The target was an anti-sigma factor antagonist from Actinomycetes, possibly a single domain of the full protein. The site was a largely nonpolar surface of helices and neighboring loops, with charged residues around its rim. The binder was an 84-residue minibinder with three helices.

Target sequence: MDSIDGLSPTVRDSKDVPGSGLTIAADRTGGLVVLTVRGSIDILTVPQLADAVREAMSGVPAALIIDITAVDFLSSAGMAALVTAHENIAPTSRFGVVADGPATARPMRLVGLDETITIYSTVDEAAVEFAEERDDPYSA

Starting binder sequence: MEEEKKIAKEILKILRRINTFFEDKVKTEKFLKSFREEDREFWKEIFDGDDPDDEEDKENIRKAFKKFIKKMIKLLEKAEKEEK

Co-folded model of the target and the binder:
């Protein structure tokens, strides 16, 4: 009780994020949604990421990018969450992860996730590839 | 490819059970903090080690990762039994 009350911040709710260790911003441009993630992706913060993906998918965008270039730690639970996101998104939409550096792209490649999830170096790189798939544009 | 899909399925199983556990019980916070600590320690040791540049080093890391995932699954199963 004291450990929950005294050490637990008032941030038990998902809305309030200062000190939660994870921040997610969504940007929508045309049929593309970019989730920009900052902080640490671990077992305690994965629910926030899962919720953000679910909300982003409610409009069934043409493509969804999870940008983790500002993530300073990607754990095993975080990588599983990205696989789950891929499984939930790929049936209806294009999906990619933007990751660069030793905290994110390197762990993903070490475990072989790049064989399942396309990893782009920048959002622009992913957006260019998605634009080349104009056969299925937003206007049909 | 088959190895990666198997690893992903094992992790997904852990996350689904923890999500259910978290939704039902606030007391799971101690388990989740312990889980996070183990997860951070594993990747910290990989970070502090030499960069794997050849295929043998990468294979050894993947084997260690599989063992770590099996350990985490056992911790989850134990927590679920005790929580009953």
């Amino acid at each position: 009780m004291d450990s929950i009350d005294g050490l637990s911040p008032t941030v038990r709710d998902s809305k309030d994020v200062p000190g939660s260790g994870l921040t997610i911003a969504a940007d929508r441009t045309g049929g593309l949604v970019v989730l920009t993630v900052r902080g640490s992706i671990d077992i305690l913060t994965v629910p926030q990421l899962a919720d953000a993906v679910r909300e982003a998918m409610s409009g069934v965008p043409a493509a969804l990018i999870i940008d983790i270039t500002a993530v300073d730690f990607l754990s095993s639970a975080g990588m599983a969450a990205l696989v789950t996101a891929h499984e939930n998104i790929a049936p209806t939409s294009r999906f990619g992860v933007v990751a660069d550096g030793p905290a994110t792209a390197r762990p993903m490649r070490l475990v072989g996730l790049d064989e399942t999830i396309t990893i782009y170096s920048t959002v622009d790189e992913a957006a260019v590839e998605f634009a080349e798939e104009r056969d299925d544009p937003y206007s049909a | 490819m088959e190895e990666e899909k198997k690893i992903a399925k094992e992790i997904l199983k852990i996350l689904r059970r923890i999500n259910t556990f978290f939704e039902d019980k606030v007391k799971t916070e101690k388990f989740l903090k312990s889980f996070r600590e183990e997860d951070r320690e594993f990747w910290k040791e990989i970070f502090d080690g030499d960069d794997p540049d050849d295929e043998e080093d990468k294979e050894n890391i993947r084997k260690a990762f599989k063992k770590f995932i099996k350990k985490m699954i056992k911790l989850l199963e134990k927590a679920e039994k005790e929580e009953k």

In the starting model, helix 2 of the binder made most of the contacts, running from target D42, I43 and L44 past F73, S75 and S76 to P107. Helix 1 touched target A80, and helix 3 reached target S76, L110 and V111.

All structures here were computed, so every effect on binding is a prediction, not a measurement. Each mutant was built on, and compared with, the best design so far, called the incumbent. Mutations always refer to the binder.

## Mutant 1: L12K/D39S/F47L

L12K/D39S/F47L was a large predicted loss. On helix 2, binder D39 had hydrogen-bonded to target S75, S76 and the A77 backbone, while F47 had rested against target P102 and A103. L12, on helix 1, had no consistent partner. The mutant could not be placed reliably on the target, so there were no new contacts to inspect and no way to divide the blame. The starting design remained the incumbent.

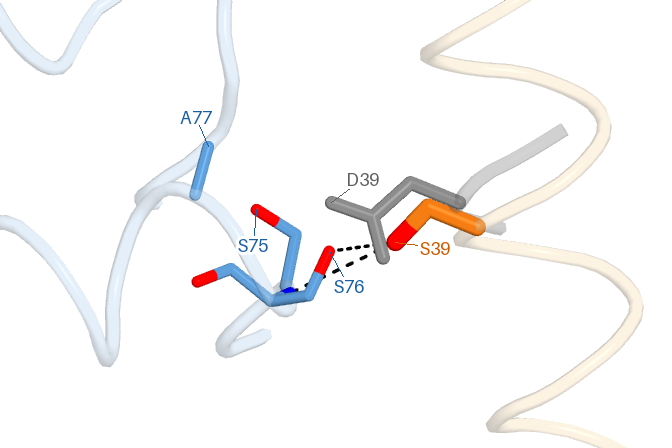
D39S beside target S75, S76 and A77, with the old side chain in gray, the new one in orange and target residues in blue. These views use one predicted model apiece and draw its polar contacts as dashes; the text follows the consensus of the predictions, so the two can differ.

## Mutant 2: E55P/M72E

Predicted binding was improved by E55P/M72E, and both helix 3 mutations were carried forward. Position 55 stayed clear of the target before and after. M72 had also lacked a partner, but glutamate, a good hydrogen-bond acceptor, bonded to target S76.

Helix 1 engaged more fully too, with binder R16, I18 and N19 settling against target E87, A80 and T84, respectively. Meanwhile binder D39 lost its bonds to target S75 and A77, and binder R40 lost its salt bridge to target D42. The new bond and broader packing plausibly outweighed these losses, though neither mutation was tested alone.

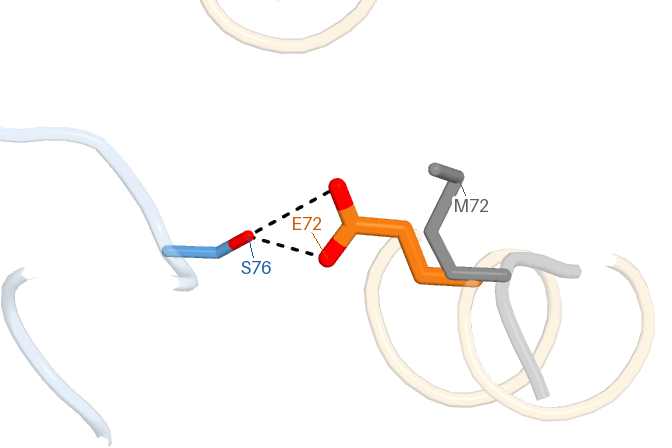
M72E beside target S76.

## Mutant 3: L15F/E29L

The calculation strongly disfavored L15F/E29L, and the pair was discarded. Binder L15, on helix 1, had nestled against target M79, A80 and V83, whereas E29, on helix 2, only grazed target P18. No dependable binding geometry emerged for the mutant. A rigid aromatic ring may have been too bulky for the space leucine filled, although an effect of E29L could not be excluded.

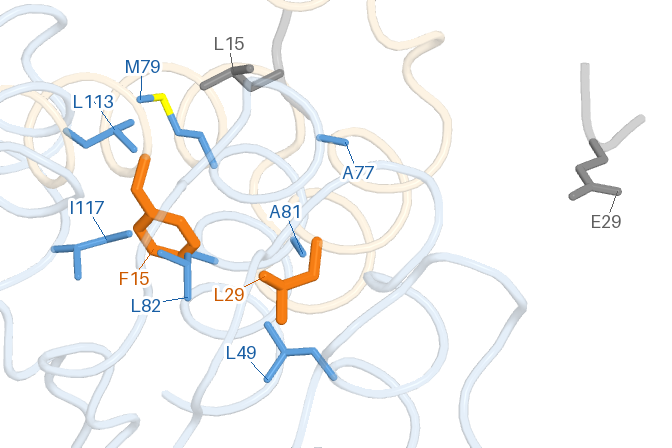
L15F/E29L laid onto the incumbent's pose, with target residues including A77, M79, L82 and L113.

## Mutant 4: K27L/L76I

K27L/L76I was a much poorer predicted binder and was dropped. Binder K27, in the loop after helix 1, and L76, on helix 3, had each only brushed target I43, yet the mutant had no convincing placement. Such faint contacts did not explain the result. Isoleucine branches close to the backbone and might have disturbed the binder's own helix packing.

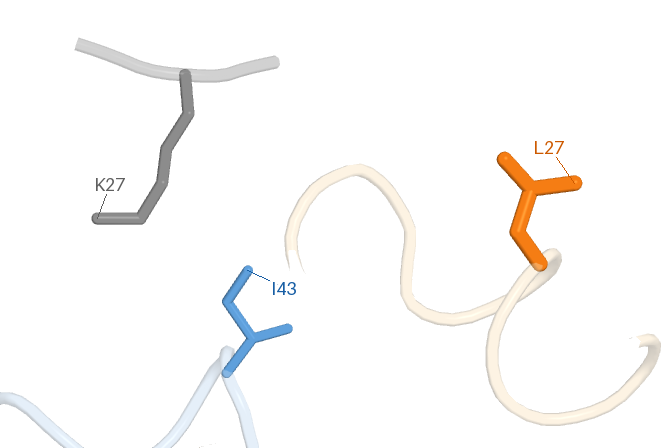
K27L laid onto the incumbent's pose, near target I43.

## Mutant 5: L12V/L32K

L12V/L32K gave a predicted gain and became the incumbent. Binder L12 had by now come to lie against target V83 and T116, and the shorter valine only skimmed those residues and L113. On helix 2, K32 kept leucine's contacts with target I43 and L44, as lysine can do by using its hydrocarbon stem while leaving its charge in water. No added packing accounted for the gain, and the credit belonged to the pair.

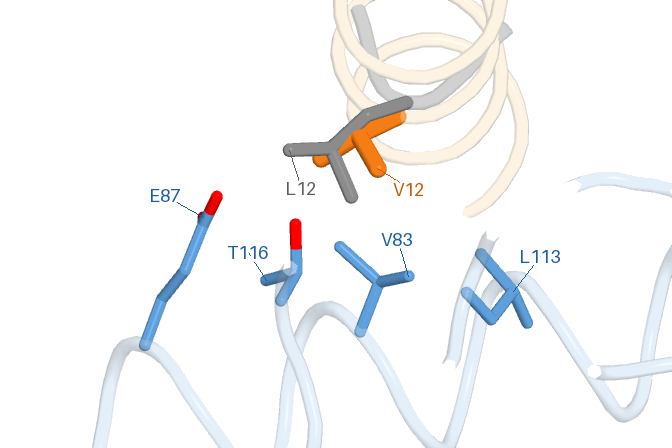
L12V near target V83, E87, L113 and T116.

## Mutant 6: P52A/R62K

Predicted binding was essentially unchanged by P52A/R62K, so the incumbent stayed. In the loop before helix 3, alanine loosened the contact that proline had made with target R106 and L110. Binder R62 had hydrogen-bonded to the backbone of target R109 and L110, leaned on V111 and formed a salt bridge with E115.

Lysine kept the L110 bond and lay against L110 and V111, but gave up the R109 bond and the salt bridge. Binder R40 also lost a hydrogen bond to target S40. A long, positive side chain reaching the target backbone apparently sufficed at position 62.

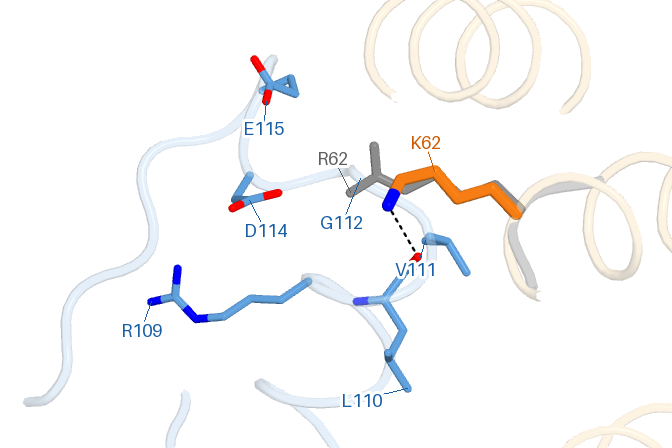
R62K beside target R109, L110, V111 and E115.

## Mutant 7: K5R/F47L

K5R/F47L was predicted to be tolerated, without enough benefit to be kept. On helix 1, arginine lay against target E115 just as lysine had. Binder F47 had covered target R106, P107 and L110, and the smaller leucine retained only R106. The ring's wider reach therefore seemed dispensable.

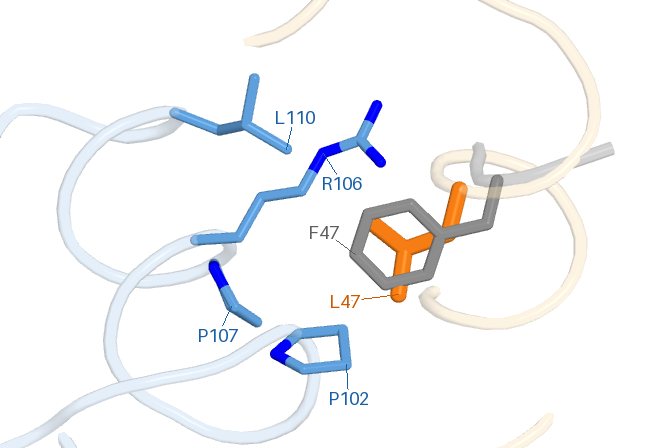
F47L near target P102, R106, P107 and L110.

## Mutant 8: L15A/R36I

A large predicted loss followed from L15A/R36I, which was rejected. Binder L15 had filled a hydrophobic patch of target M79, A80, V83 and L113, while alanine scarcely reached A80 and T84. On helix 2, isoleucine lay against target D42, I43 and L44 but could not replace the salt bridge from R36 to D42.

Helix 1 gained a contact between I11 and target L113, but A8, R16 and N19 slipped off target G112, E87 and A80. Either the underfilled patch or the missing charge pair could have been responsible. Taken with mutant 3, the result suggested that leucine was a good size for position 15.

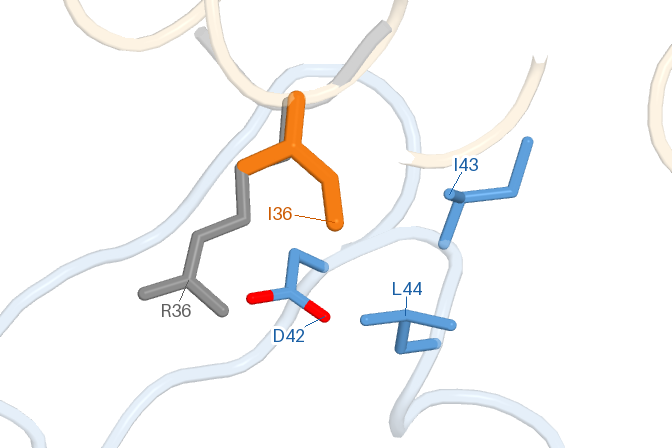
R36I beside target D42, I43 and L44.

## Mutant 9: R40S/F65S

R40S/F65S was predicted to be severely damaging and went no further. Binder R40, on helix 2, had hydrogen-bonded to target S40 and rested on F73. Binder F65, on helix 3, had covered target S76, M79 and V111. With serine at both positions, the model found no trustworthy arrangement. Removing large side chains probably stripped away too much buried surface, though their separate contributions remained unknown.

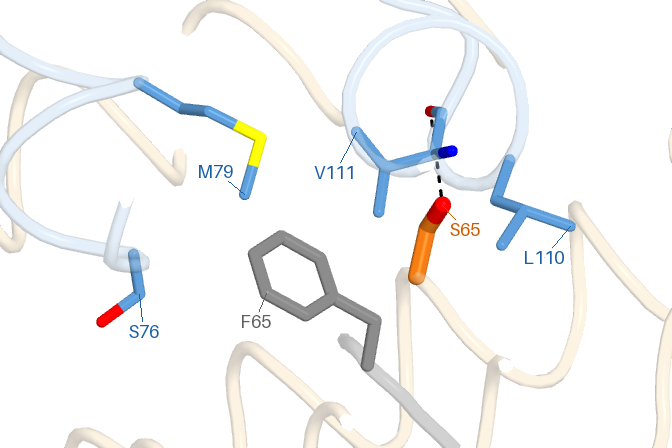
F65S near target S76, M79, L110 and V111.

## Mutant 10: K5R/K27L/F47L

K5R/K27L/F47L was a better predicted binder, and all three mutations joined the incumbent. R5 touched target E115 more lightly than lysine had, and L27, like K27, only grazed target I43. L47 gave up phenylalanine's contact with target L110, kept R106 and P107, and added a backbone hydrogen bond to R106. In the adjoining binder loop, G49 made another backbone bond to R106 and D51 formed a salt bridge with it. Binder D39 lost contact with target F73.

This mutant differed from mutant 7 only by K27L, so that mutation made the difference in this background, although its own contact did not show why. The comparison also cast more suspicion on L76I in mutant 4.

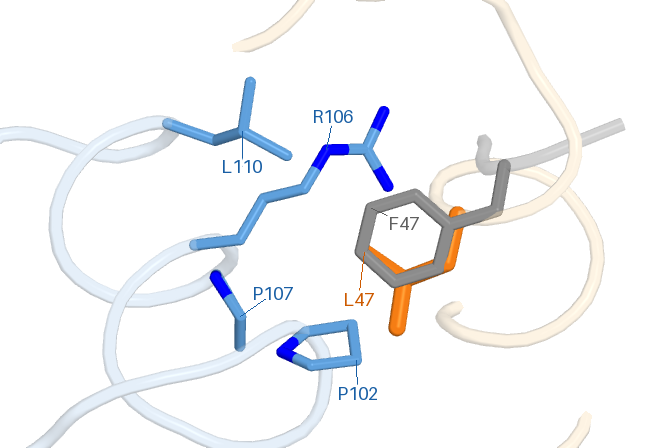
F47L with target P102, R106, P107 and L110.

## Mutant 11: N19L/K32W

Predicted binding was sharply reduced by N19L/K32W, and neither mutation was retained. Binder N19 had lain against target A80 and T84 and hydrogen-bonded to T84. Leucine preserved the packing but could not make the bond. Tryptophan at 32 met the same target I43 and L44 as lysine, finding no new partner for its bulk.

Elsewhere, binder F22 lost target A77, and L47 lost P107 and its backbone bond to R106. These scattered losses suggested a subtly worse fit overall, which could not be pinned on one mutation.

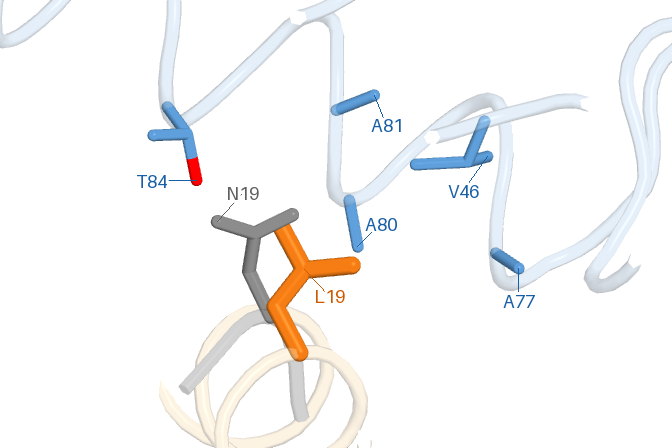
N19L near target A80, A81 and T84.

## Mutant 12: E4L/N19Y/G49D

The calculation was indifferent to E4L/N19Y/G49D, leaving the incumbent in place. Position 4, on helix 1, had no lasting target contact in either form. Y19 lacked the hydrogen bond to target T84, but extended the packing from A80 and T84 to V46 and A81. That bond was thus not essential, perhaps because added surface compensated.

In the loop, D49 lost glycine's backbone bond to target R106. The salt bridge to R106 passed from binder D51 to D50, and P52 left target L110.

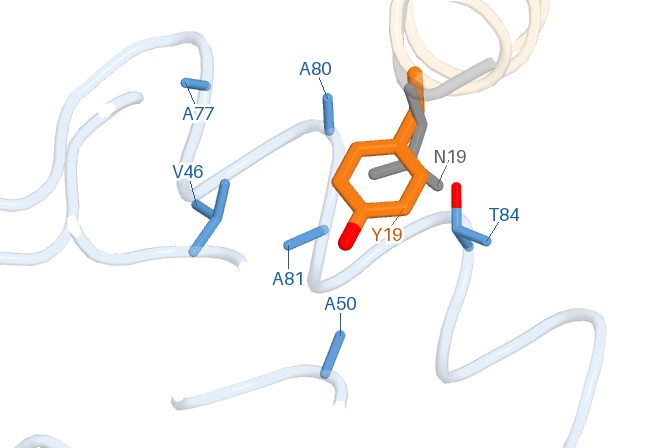
N19Y among target V46, A80, A81 and T84.

## Mutant 13: F22I/D39A

F22I/D39A was neutral in the prediction and was not adopted. Binder F22, on helix 1, had spanned target I43, V46 and A77, and isoleucine kept I43 and A77. Alanine at 39 removed the hydrogen bonds to the side chain and backbone of target S76 and barely reached F73 and S75, while binder L15 picked up contact with S76. Burying aspartate costs it favorable contact with water, so those bonds may have offered little net benefit.

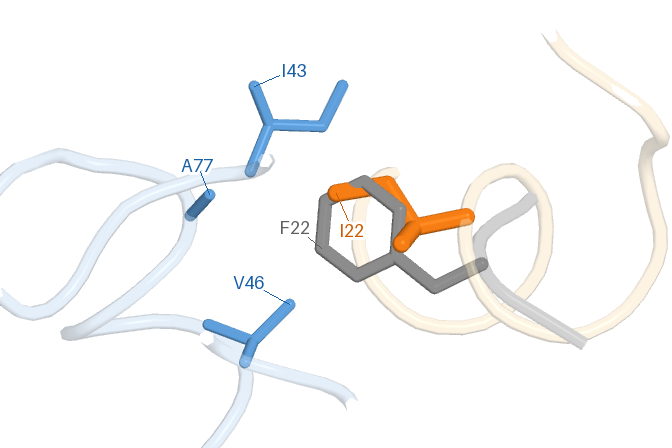
F22I beside target I43, V46 and A77.

## Mutant 14: F22M/R62V/F68N

F22M/R62V/F68N was heavily disfavored by the calculation and set aside. Methionine preserved the contacts of F22 with target I43, V46 and A77. Valine at 62 lost arginine's backbone bonds to target R109 and L110 and its salt bridge to E115, and hardly touched L110 and V111. Position 68, on helix 3, only brushed target S76 before and after.

Binder A8 and K58 gained contact with target E115 and L110, while G49 lost its bond to R106. R62V was the most visible suspect, since the tolerated lysine had kept a backbone bond. However, F68N might also have weakened the binder's core.

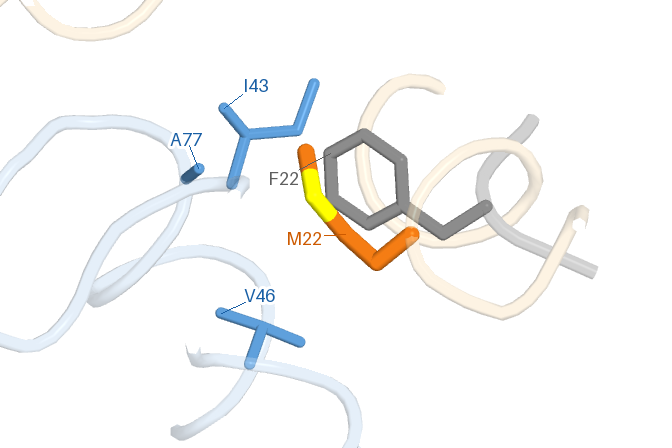
F22M beside target I43, V46 and A77.

## Mutant 15: F22I/P52L

F22I/P52L brought no appreciable predicted gain or loss, and the incumbent stood. I22 again held target I43 and A77 without V46. Leucine at 52 added target R106 to proline's contact with L110, but the backbone bonds from binder L47 and G49 to R106 disappeared, as did the D51 salt bridge. Nonpolar contact may have substituted for that polar network.

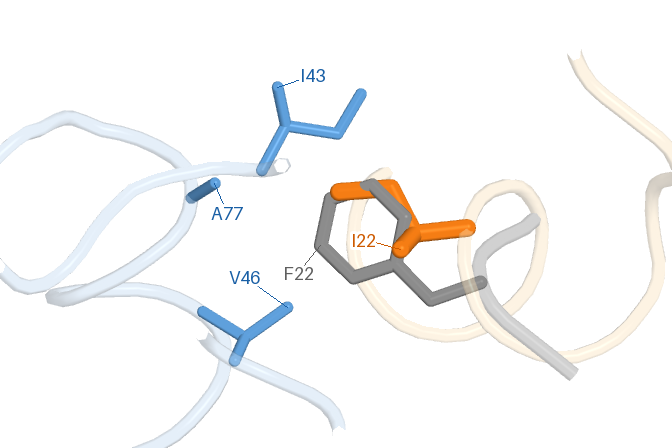
F22I with target I43, V46 and A77.

## Mutant 16: F22I/D39S

F22I/D39S was predicted to be tolerated but did not displace the incumbent. I22 once more gave up only target V46. Serine at 39 lost aspartate's bonds to target S76 and merely skimmed F73, S75 and S76. Binder L15 gained contact with S76, and L47 lost target P107.

With D39S and F47L each accommodated in later backgrounds, L12K became the likeliest cause of the predicted loss in mutant 1, perhaps through placing a charge beside a hydrophobic patch.

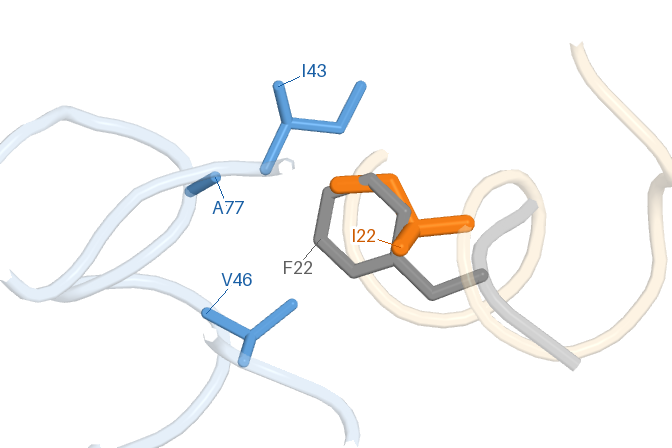
F22I near target I43, V46 and A77.

## The best design

Mutant 10 was the best overall and a far better predicted binder than the start, with a confidently modeled interface. It carried K5R/L12V/K27L/L32K/F47L/E55P/M72E.

Final binder sequence: MEEERKIAKEIVKILRRINTFFEDKVLTEKFKKSFREEDREFWKEILDGDDPDDPEDKENIRKAFKKFIKKEIKLLEKAEKEEK

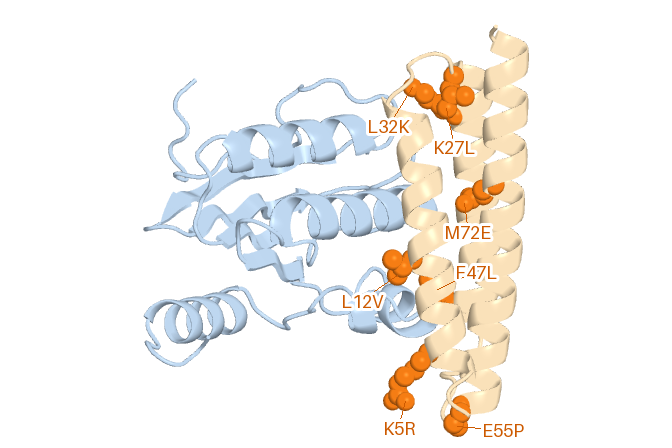
The final complex, with the target in pale blue, the binder in pale orange and side chains that differ from the start as orange spheres.

## What the predictions favored

The predictions favored a well-filled hydrophobic center: binder L15 against target M79, A80, V83 and L113, and F65 against M79 and V111. Binder W43, never varied, covered target F73, M79, P107 and V111. Near target I43, they favored phenylalanine or isoleucine at 22, lysine at 32 and leucine at 27.

Around this center, the preferred design had a long, positive side chain at 62 bonding to the target L110 backbone, R36 paired with target D42, R40 resting on F73, and E72 bonding to S76. There was more freedom at 39, which accepted small neutral residues, at 19, which accepted tyrosine, and in the loop facing target R106.

The changes to avoid appeared to be enlarging or shrinking L15, cutting back R40 and F65, removing the positive charge at 36 or 62, putting lysine at 12, and combining N19L with K32W. L76I and F68N also warranted caution, despite their minimal contact with the target. Each of these came with other mutations, so the warnings remained inferences from predicted outcomes.